Researcher: The target is a DUF1579 domain-containing protein from Gemmatimonadota: MNIATLGRRCIRASLTLCALALLWQTPAAQAQTDAAMIESEDTHYYDFWPGTWVEVIDGRADTLATTFTVRRSVHPAAYEESWRQVYDGGSYQSTALRAWDQVAGRWMFTWVSDNALFQVWEGQKIGEDWYIVKEFEIDGAVILSRQAWIPEGEHRLTRILERSTDGGHTWTTRYRGTFVRVSK

The starting design is a 63-residue minibinder: MKRRKISIELPNGRIIILYEDDPFSEFALLQFGIPDDDYYDEHEDEIDDDGWLEVNGYRVRVE

Co-folded model of the target and the binder:
């Protein structure tokens, strides 16, 4: 007797509203109930992101250096990143998942490297932009780190990494780089 | 100027390679309790004859 009675009354109230509304909204509301749970301006934030991207170093893009590929995963607001970074004497790979968490109402991020490092970062909307943010504690001091991807037209991204050591009052840029699209 | 290589030796002897001025390396350094890639240079007096600095049970070398 716990949950079903209240749930049915809520559903019935929604149907009453639909019955009095224009037919145009009633079918769309029911069809959109499943899709609208993941449809908003925020769930479209990363629409720019799928593709293969190459870091620009000294004005040059080299597909044999640092590259990453983003593809959509199991739903329209879920993305998988695959990274390959090449240095003199070696390379490393990492992968990440960035997805909209509909229950929490935010983007969530996890990252794993071939060095067996694993991290979870949480999305925060700051102004009109989504950042991923993580707190680190080092020798009793708190460091906040945040990262954003900023599209600059169809073929360019700016990556920004920022840090705060004063609880988020001020932020210092740690990295600002350009990536260019080499394939969709 | 090339990004310097950052070697981190784990307690089990495995060496992880990172690079300066690289966001992934910065995220990894923080996980080791190393605040940035200037840390090595700021602790010059503690670097041993082979170029290793001990940090939080790890050894770090920048070259």
């Amino acid at each position: 007797m716990n949950i079903a009675t209240l749930g049915r009354r809520c559903i019935r109230a929604s149907l009453t509203l639909c019955a009095l509304a224009l037919l145009w909204q009633t079918p769309a509301a029911q069809a959109q109930t499943d899709a609208a749970m993941i449809e908003s301006e925020d769930t479209h934030y990363y629409d720019f992101w799928p593709g293969t991207w190459v870091e620009v170093i000294d004005g040059r893009a080299d597909t044999l250096a640092t590259t990453f590929t983003v593809r959509r995963s199991v739903h329209p607001a879920a993305y998988e990143e695959s990274w390959r970074q090449v240095y003199d004497g070696g390379s490393y790979q990492s992968t990440a998942l960035r997805a909209w968490d509909q229950v929490a109402g935010r983007w969530m991020f996890t990252w794993v490297s071939d060095n067996a490092l694993f991290q979870v970062w949480e999305g925060q909307k700051i102004g009109e932009d989504w950042y991923i943010v993580k707190e680190f504690e080092i020798d009793g001091a708190v460091i906040l780190s945040r990262q954003a991807w900023i599209p600059e037209g169809e073929h360019r991204l700016t990556r920004i990494l920022e840090r705060s050591t004063d609880g988020g009052h001020t932020w210092t840029t740690r990295y600002r780089g350009t990536f260019v699209r080499v394939s969709k | 100027m090339k990004r310097r290589k950052i070697s981190i030796e784990l307690p089990n002897g495995r060496i992880i390679i990172l690079y300066e001025d690289d966001p992934f390396s910065e995220f990894a350094l923080l996980q080791f309790g190393i605040p940035d890639d200037d840390y090595y240079d700021e602790h010059e007096d503690e670097i041993d004859d082979d170029g290793w600095l001990e940090v939080n049970g790890y050894r770090v070398r920048v070259e």

Where does it sit?

Modeller: Its first helix lies against target strands bearing aromatic residues, including Tyr92, Trp111 and Phe136, and the positively charged Arg159, Arg163 and Arg174. All structures and outcomes here are computed predictions, with nothing measured. Each variant alters the incumbent, the best binder so far, and the contact partners I name belong to the target.

Researcher: What about isoleucine 16 to histidine, in the second strand, with leucine 30 to arginine, in the first helix?

Modeller: That scores far below the start. Ile16 rests on Asn115 and Leu30 on Phe136 and Ile143, but the variant has no reliable placement. A charge probably suits that greasy patch poorly, though either substitution could be responsible.

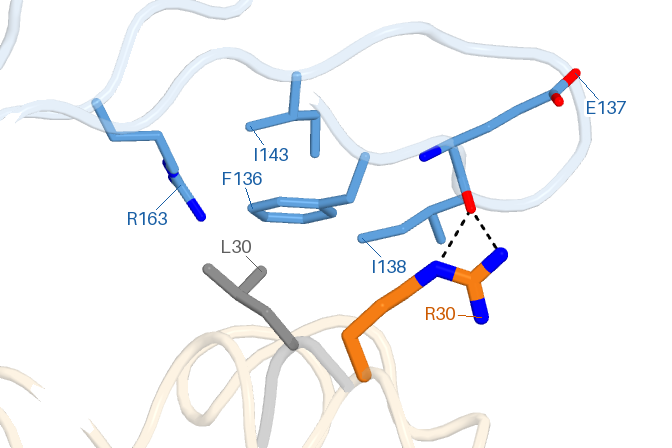
Leucine 30 to arginine near target Phe136 and Ile143, with the old side chain gray, the new orange and target residues blue. Throughout, dashed lines are the polar contacts of just the one model drawn; the description keeps to bonds found in a majority of the models.

Researcher: Arginine 14 to methionine, in the second strand, and phenylalanine 32 to methionine, in the first helix?

Modeller: The pair is expected to hurt. Position 14 only grazes the target either way, and Met32 still meets Leu117, so the contacts offer little explanation.

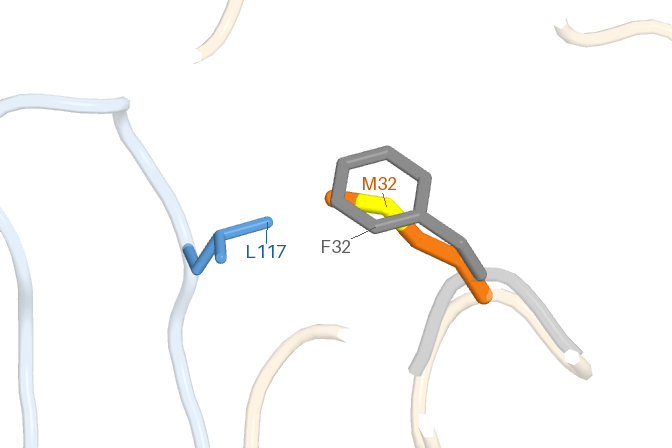
Phenylalanine 32 to methionine beside target Leu117.

Researcher: Aspartate 22 to histidine, just before that helix, with glutamine 31 to phenylalanine, within it?

Modeller: Inferior by the score. His22 keeps aspartate's hydrogen bond to Gln85 but loses those to Tyr87 and Tyr92. Phe31 leans on Leu117, but its ring cannot replace glutamine's hydrogen bonds to Gln119 and the Phe118 backbone, a plausible cost.

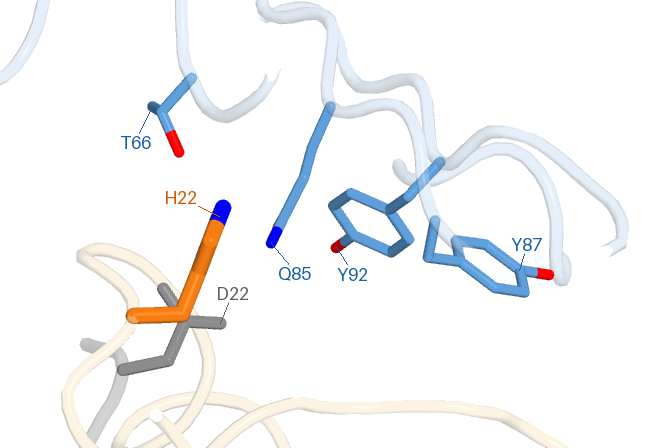
Aspartate 22 to histidine near target Gln85, Tyr87 and Tyr92.

Researcher: Glutamate 26 to serine and leucine 30 to glutamate, a helical turn apart?

Modeller: This falls far below the incumbent, with no trustworthy bound arrangement. Serine cannot form Glu26's salt bridges with Arg163 and Arg174, and a charge again replaces the leucine at the hydrophobic patch. Either could matter.

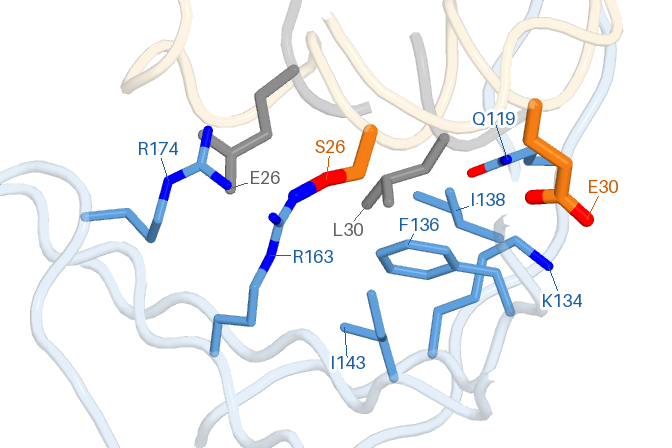
Leucine 30 to glutamate and glutamate 26 to serine near target Phe136, Ile143, Arg163 and Arg174.

Researcher: Aspartate 22 to threonine with phenylalanine 27 to asparagine, in the helix?

Modeller: It scores above the start and becomes the incumbent. Thr22 gives up aspartate's hydrogen bonds, so those seem dispensable. Asn27 loses phenylalanine's contact with Leu161, but stays against Trp121 and hydrogen bonds to Ser145. A small amide may suit this partly polar spot.

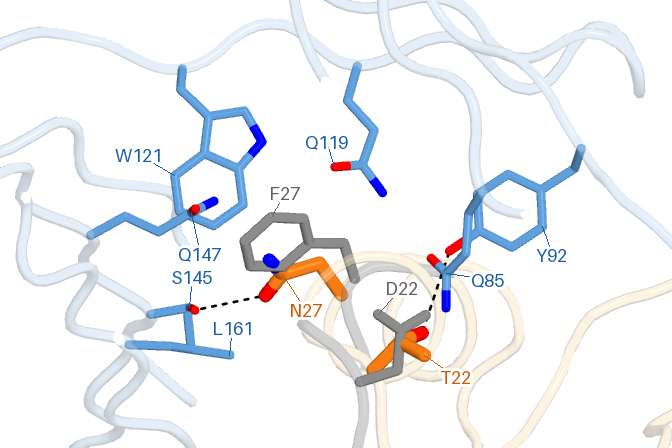
Phenylalanine 27 to asparagine and aspartate 22 to threonine near target Gln85, Trp121 and Ser145.

Researcher: Phenylalanine 24 to glutamate, early in the first helix, and aspartate 37 to glutamate, in the second?

Modeller: These are expected to help, and both carry forward. Glu24 still lies against Tyr92 and Trp111 while adding a salt bridge to Arg159, the likelier benefit, since position 37 makes no lasting contact. Elsewhere, binder Arg3 pairs with Glu55 and binder Asp36 with Arg174, while Asn27 loses a backbone hydrogen bond to Gln119.

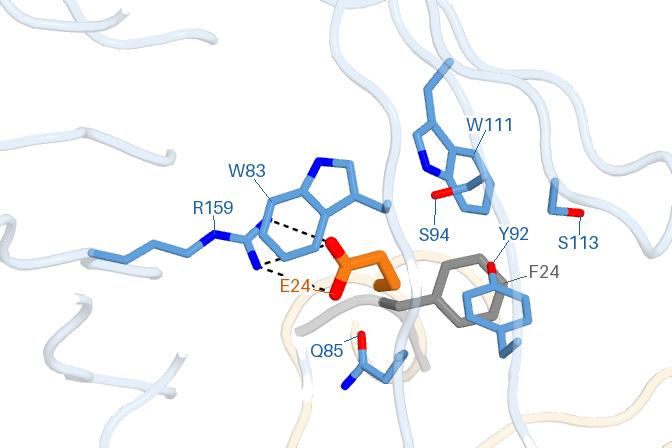
Phenylalanine 24 to glutamate among target Tyr92, Trp111 and Arg159.

Researcher: Proline 23 to leucine, at the helix's start, plus glutamate 24 to lysine?

Modeller: Far inferior by the score. Leu23 keeps proline's neighbours, Arg159, Leu161 and Tyr175. Lys24 hydrogen bonds to Ser94 but forfeits the salt bridge, and Arg159 may repel it. Losing proline could also unsettle the helix's start.

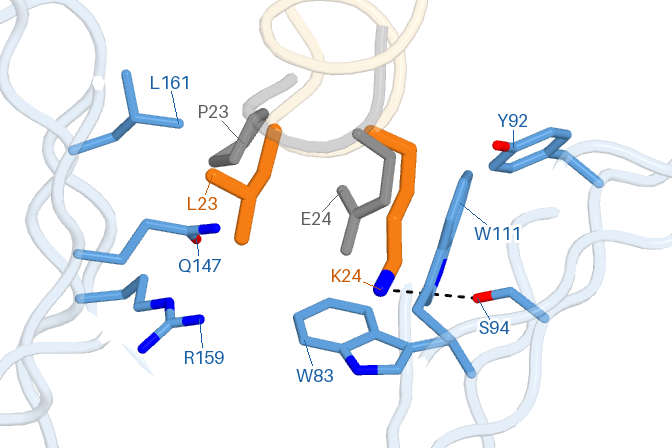
Glutamate 24 to lysine and proline 23 to leucine near target Ser94, Arg159 and Leu161.

Researcher: Isoleucine 17 to alanine, in the second strand, with glutamate 24 to aspartate?

Modeller: That scores level, so the incumbent stays. Position 17 hydrogen bonds to Asn115 through its backbone, which alanine preserves. The shorter Asp24 still reaches Arg159 and hydrogen bonds to Tyr92.

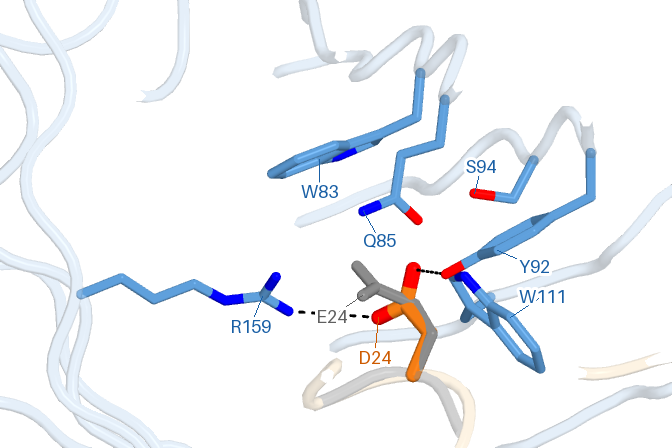
Glutamate 24 to aspartate near target Tyr92 and Arg159.

Researcher: Glutamate 24 to valine and proline 35 to valine, in the loop between helices?

Modeller: They are expected to hurt. Val35 keeps the backbone hydrogen bond to Arg163 and adds contact with Ile138. Val24 touches Tyr92 and Trp111 but offers Arg159 no charge, which may contribute.

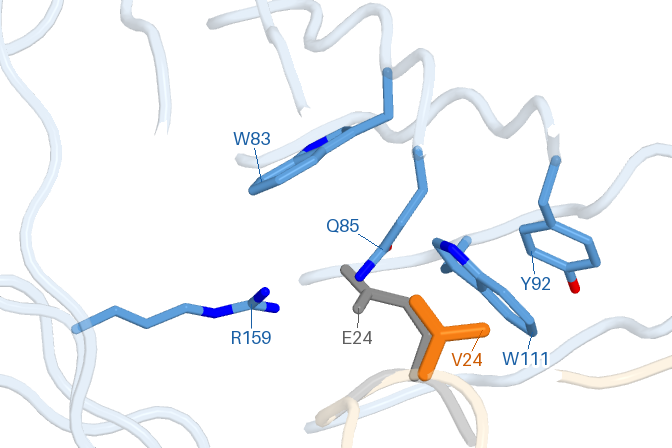
Glutamate 24 to valine near target Tyr92, Trp111 and Arg159.

Researcher: Phenylalanine 32 to methionine again, now with aspartate 36 to serine, in that loop?

Modeller: This variant is superior by the score and takes over. Met32 lets go of Leu117, and Ser36 loses the salt bridge to Arg174. Those losses do not explain the gain, but suggest neither contact is essential.

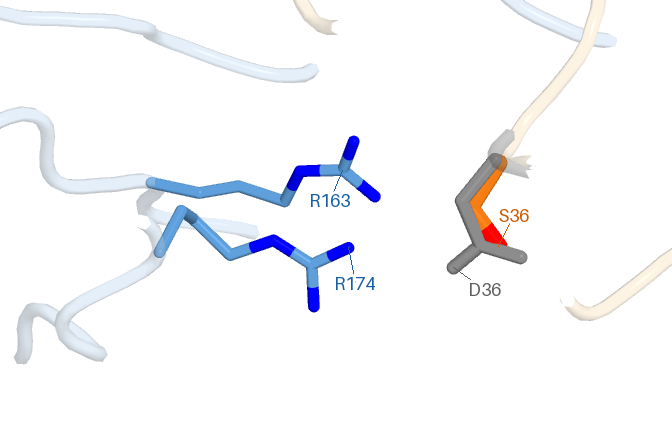
Aspartate 36 to serine near target Arg163 and Arg174.

Researcher: Methionine 1 to phenylalanine and lysine 2 to serine, at the N-terminus?

Modeller: No real change is predicted. Position 1 loses its backbone hydrogen bond to Asp58, while Ser2 gains a hydrogen bond to Asp88, perhaps an even trade.

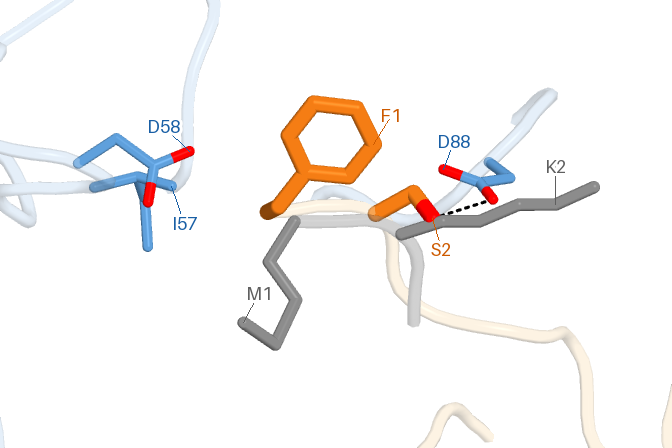
Methionine 1 to phenylalanine and lysine 2 to serine near target Ile57, Asp58 and Asp88.

Researcher: Tyrosine 19 to arginine, in the second strand, with glutamate 24 to tyrosine?

Modeller: It roughly ties the incumbent. Arg19 lies against Tyr87 as tyrosine does. Tyr24 loses the bonds to Arg159 and Gln85, but covers Tyr92, Trp111 and Ser113 and hydrogen bonds to Asn115, which may compensate.

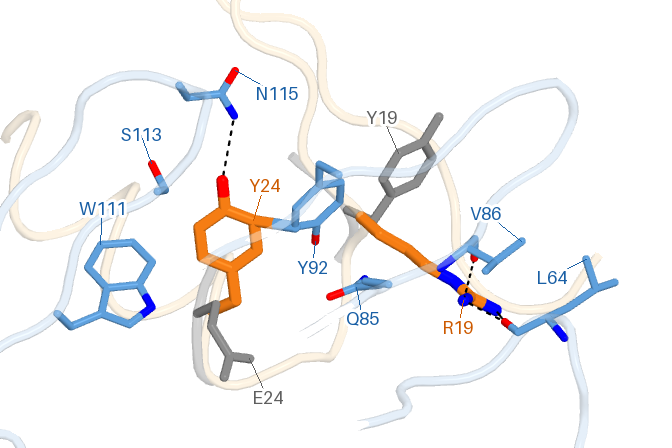
Glutamate 24 to tyrosine and tyrosine 19 to arginine near target Tyr92, Trp111 and Asn115.

Researcher: Aspartate 21 to tyrosine, in the loop before the first helix, and glutamate 26 to alanine?

Modeller: The score holds about steady. Position 21 only brushes Tyr175 either way, while Ala26 drops the salt bridges to Arg163 and Arg174. That tolerance points to leucine 30 as the likelier culprit when it changed alongside serine 26.

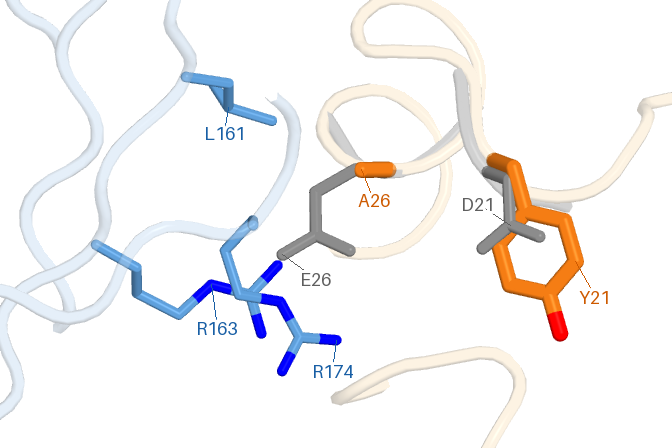
Glutamate 26 to alanine and aspartate 21 to tyrosine, with target Leu161, Arg163 and Arg174.

Researcher: Glutamate 26 to aspartate with leucine 30 to isoleucine?

Modeller: Neither superior nor inferior. Asp26 keeps the salt bridges, and Ile30 stays on Phe136, exchanging Ile143 for Ile138. Both preserve the existing chemistry.

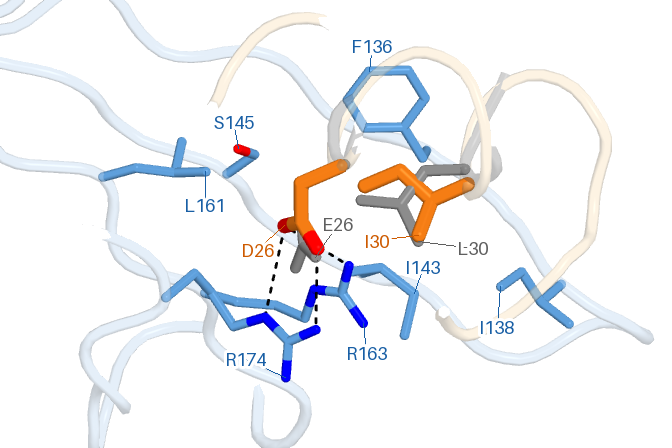
Leucine 30 to isoleucine and glutamate 26 to aspartate near target Phe136, Ile138, Arg163 and Arg174.

Researcher: Glutamate 26 to glutamine and proline 35 to glutamate?

Modeller: The incumbent stands, as this scores about the same. Neutral Gln26 replaces the salt bridges with hydrogen bonds to Arg174. Glu35 retains the bond to Arg163, which needs only its backbone.

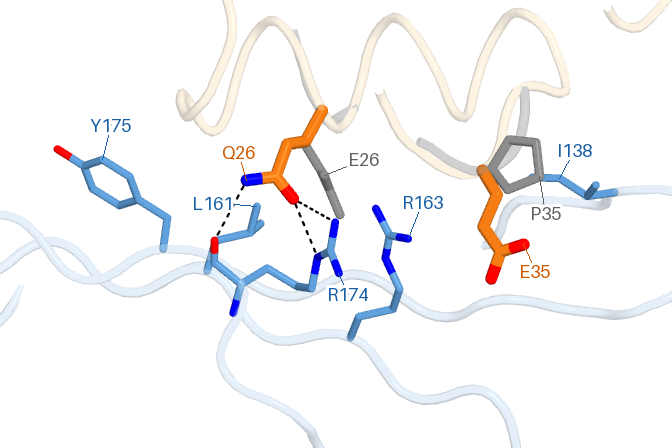
Glutamate 26 to glutamine and proline 35 to glutamate near target Arg163 and Arg174.

Researcher: Arginine 3 to lysine, near the N-terminus, with leucine 30 to isoleucine?

Modeller: That scores below the incumbent. Lys3 still pairs with Glu55, and Ile30 keeps leucine's partners while adding Ile138. The contacts leave the decline unexplained.

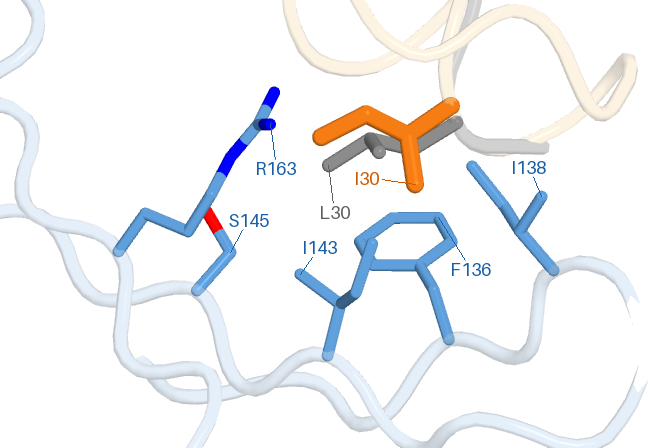
Leucine 30 to isoleucine among target Phe136, Ile138 and Ile143.

Researcher: Glutamate 26 to aspartate with aspartate 38 to glutamate, in the second helix?

Modeller: Together they are expected to help, and both are kept. Asp26 holds on to Arg163 and Arg174. Asp38 has no stable partner, whereas the longer Glu38 forms a salt bridge with Arg174. That reach plausibly helps, though neither substitution is isolated.

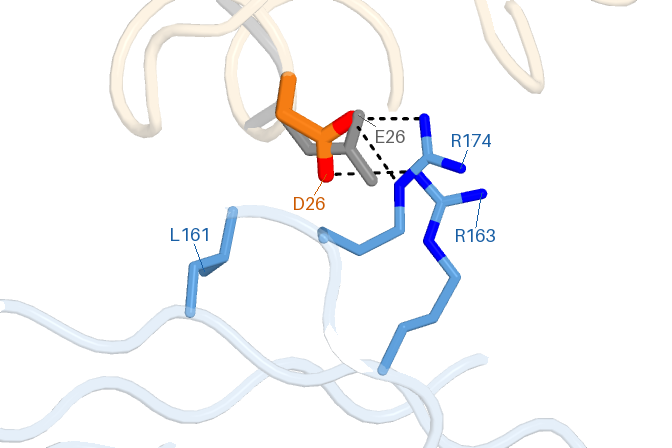
Glutamate 26 to aspartate beside target Leu161, Arg163 and Arg174.

Researcher: Which design comes out best?

Modeller: That last variant, which scores far above the start with a confidently predicted interface. It carries the new Thr22, Glu24, Asp26, Asn27, Met32, Ser36, Glu37 and Glu38.

Its sequence is: MKRRKISIELPNGRIIILYEDTPESDNALLQMGIPSEEYYDEHEDEIDDDGWLEVNGYRVRVE

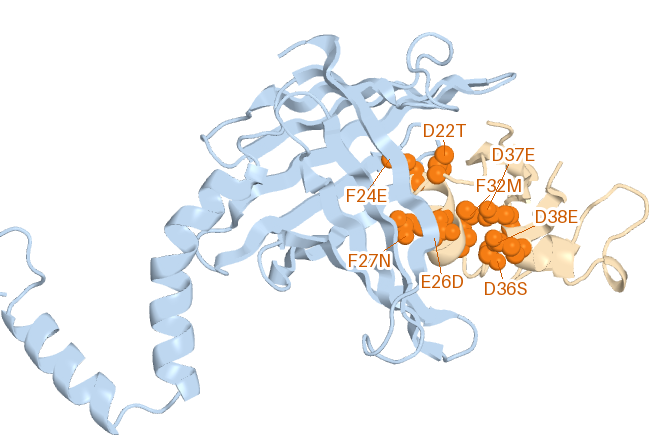
The whole final complex, with the target pale blue, the binder pale orange and side chains that differ from the start as orange spheres.

Researcher: What does this target want from a binder?

Modeller: The predictions favor a helix mixing hydrophobic and polar contacts. The best design has Leu30 on the target's Phe136 and Ile143, Asn27 bonding to Ser145, Gln31 bonding to Gln119 and Pro23 against Tyr175. Acids at binder positions 24, 26 and 38 meet the target's arginines, though tyrosine is tolerated at 24, and alanine or glutamine at 26. Binder Arg3 pairs with Glu55, while positions 17 and 35 hydrogen bond through their backbones.

With the caution that substitutions come in pairs, the predictions chiefly disfavor a charge at binder position 30 and lysine at 24, and less strongly valine at 24 or phenylalanine at 31.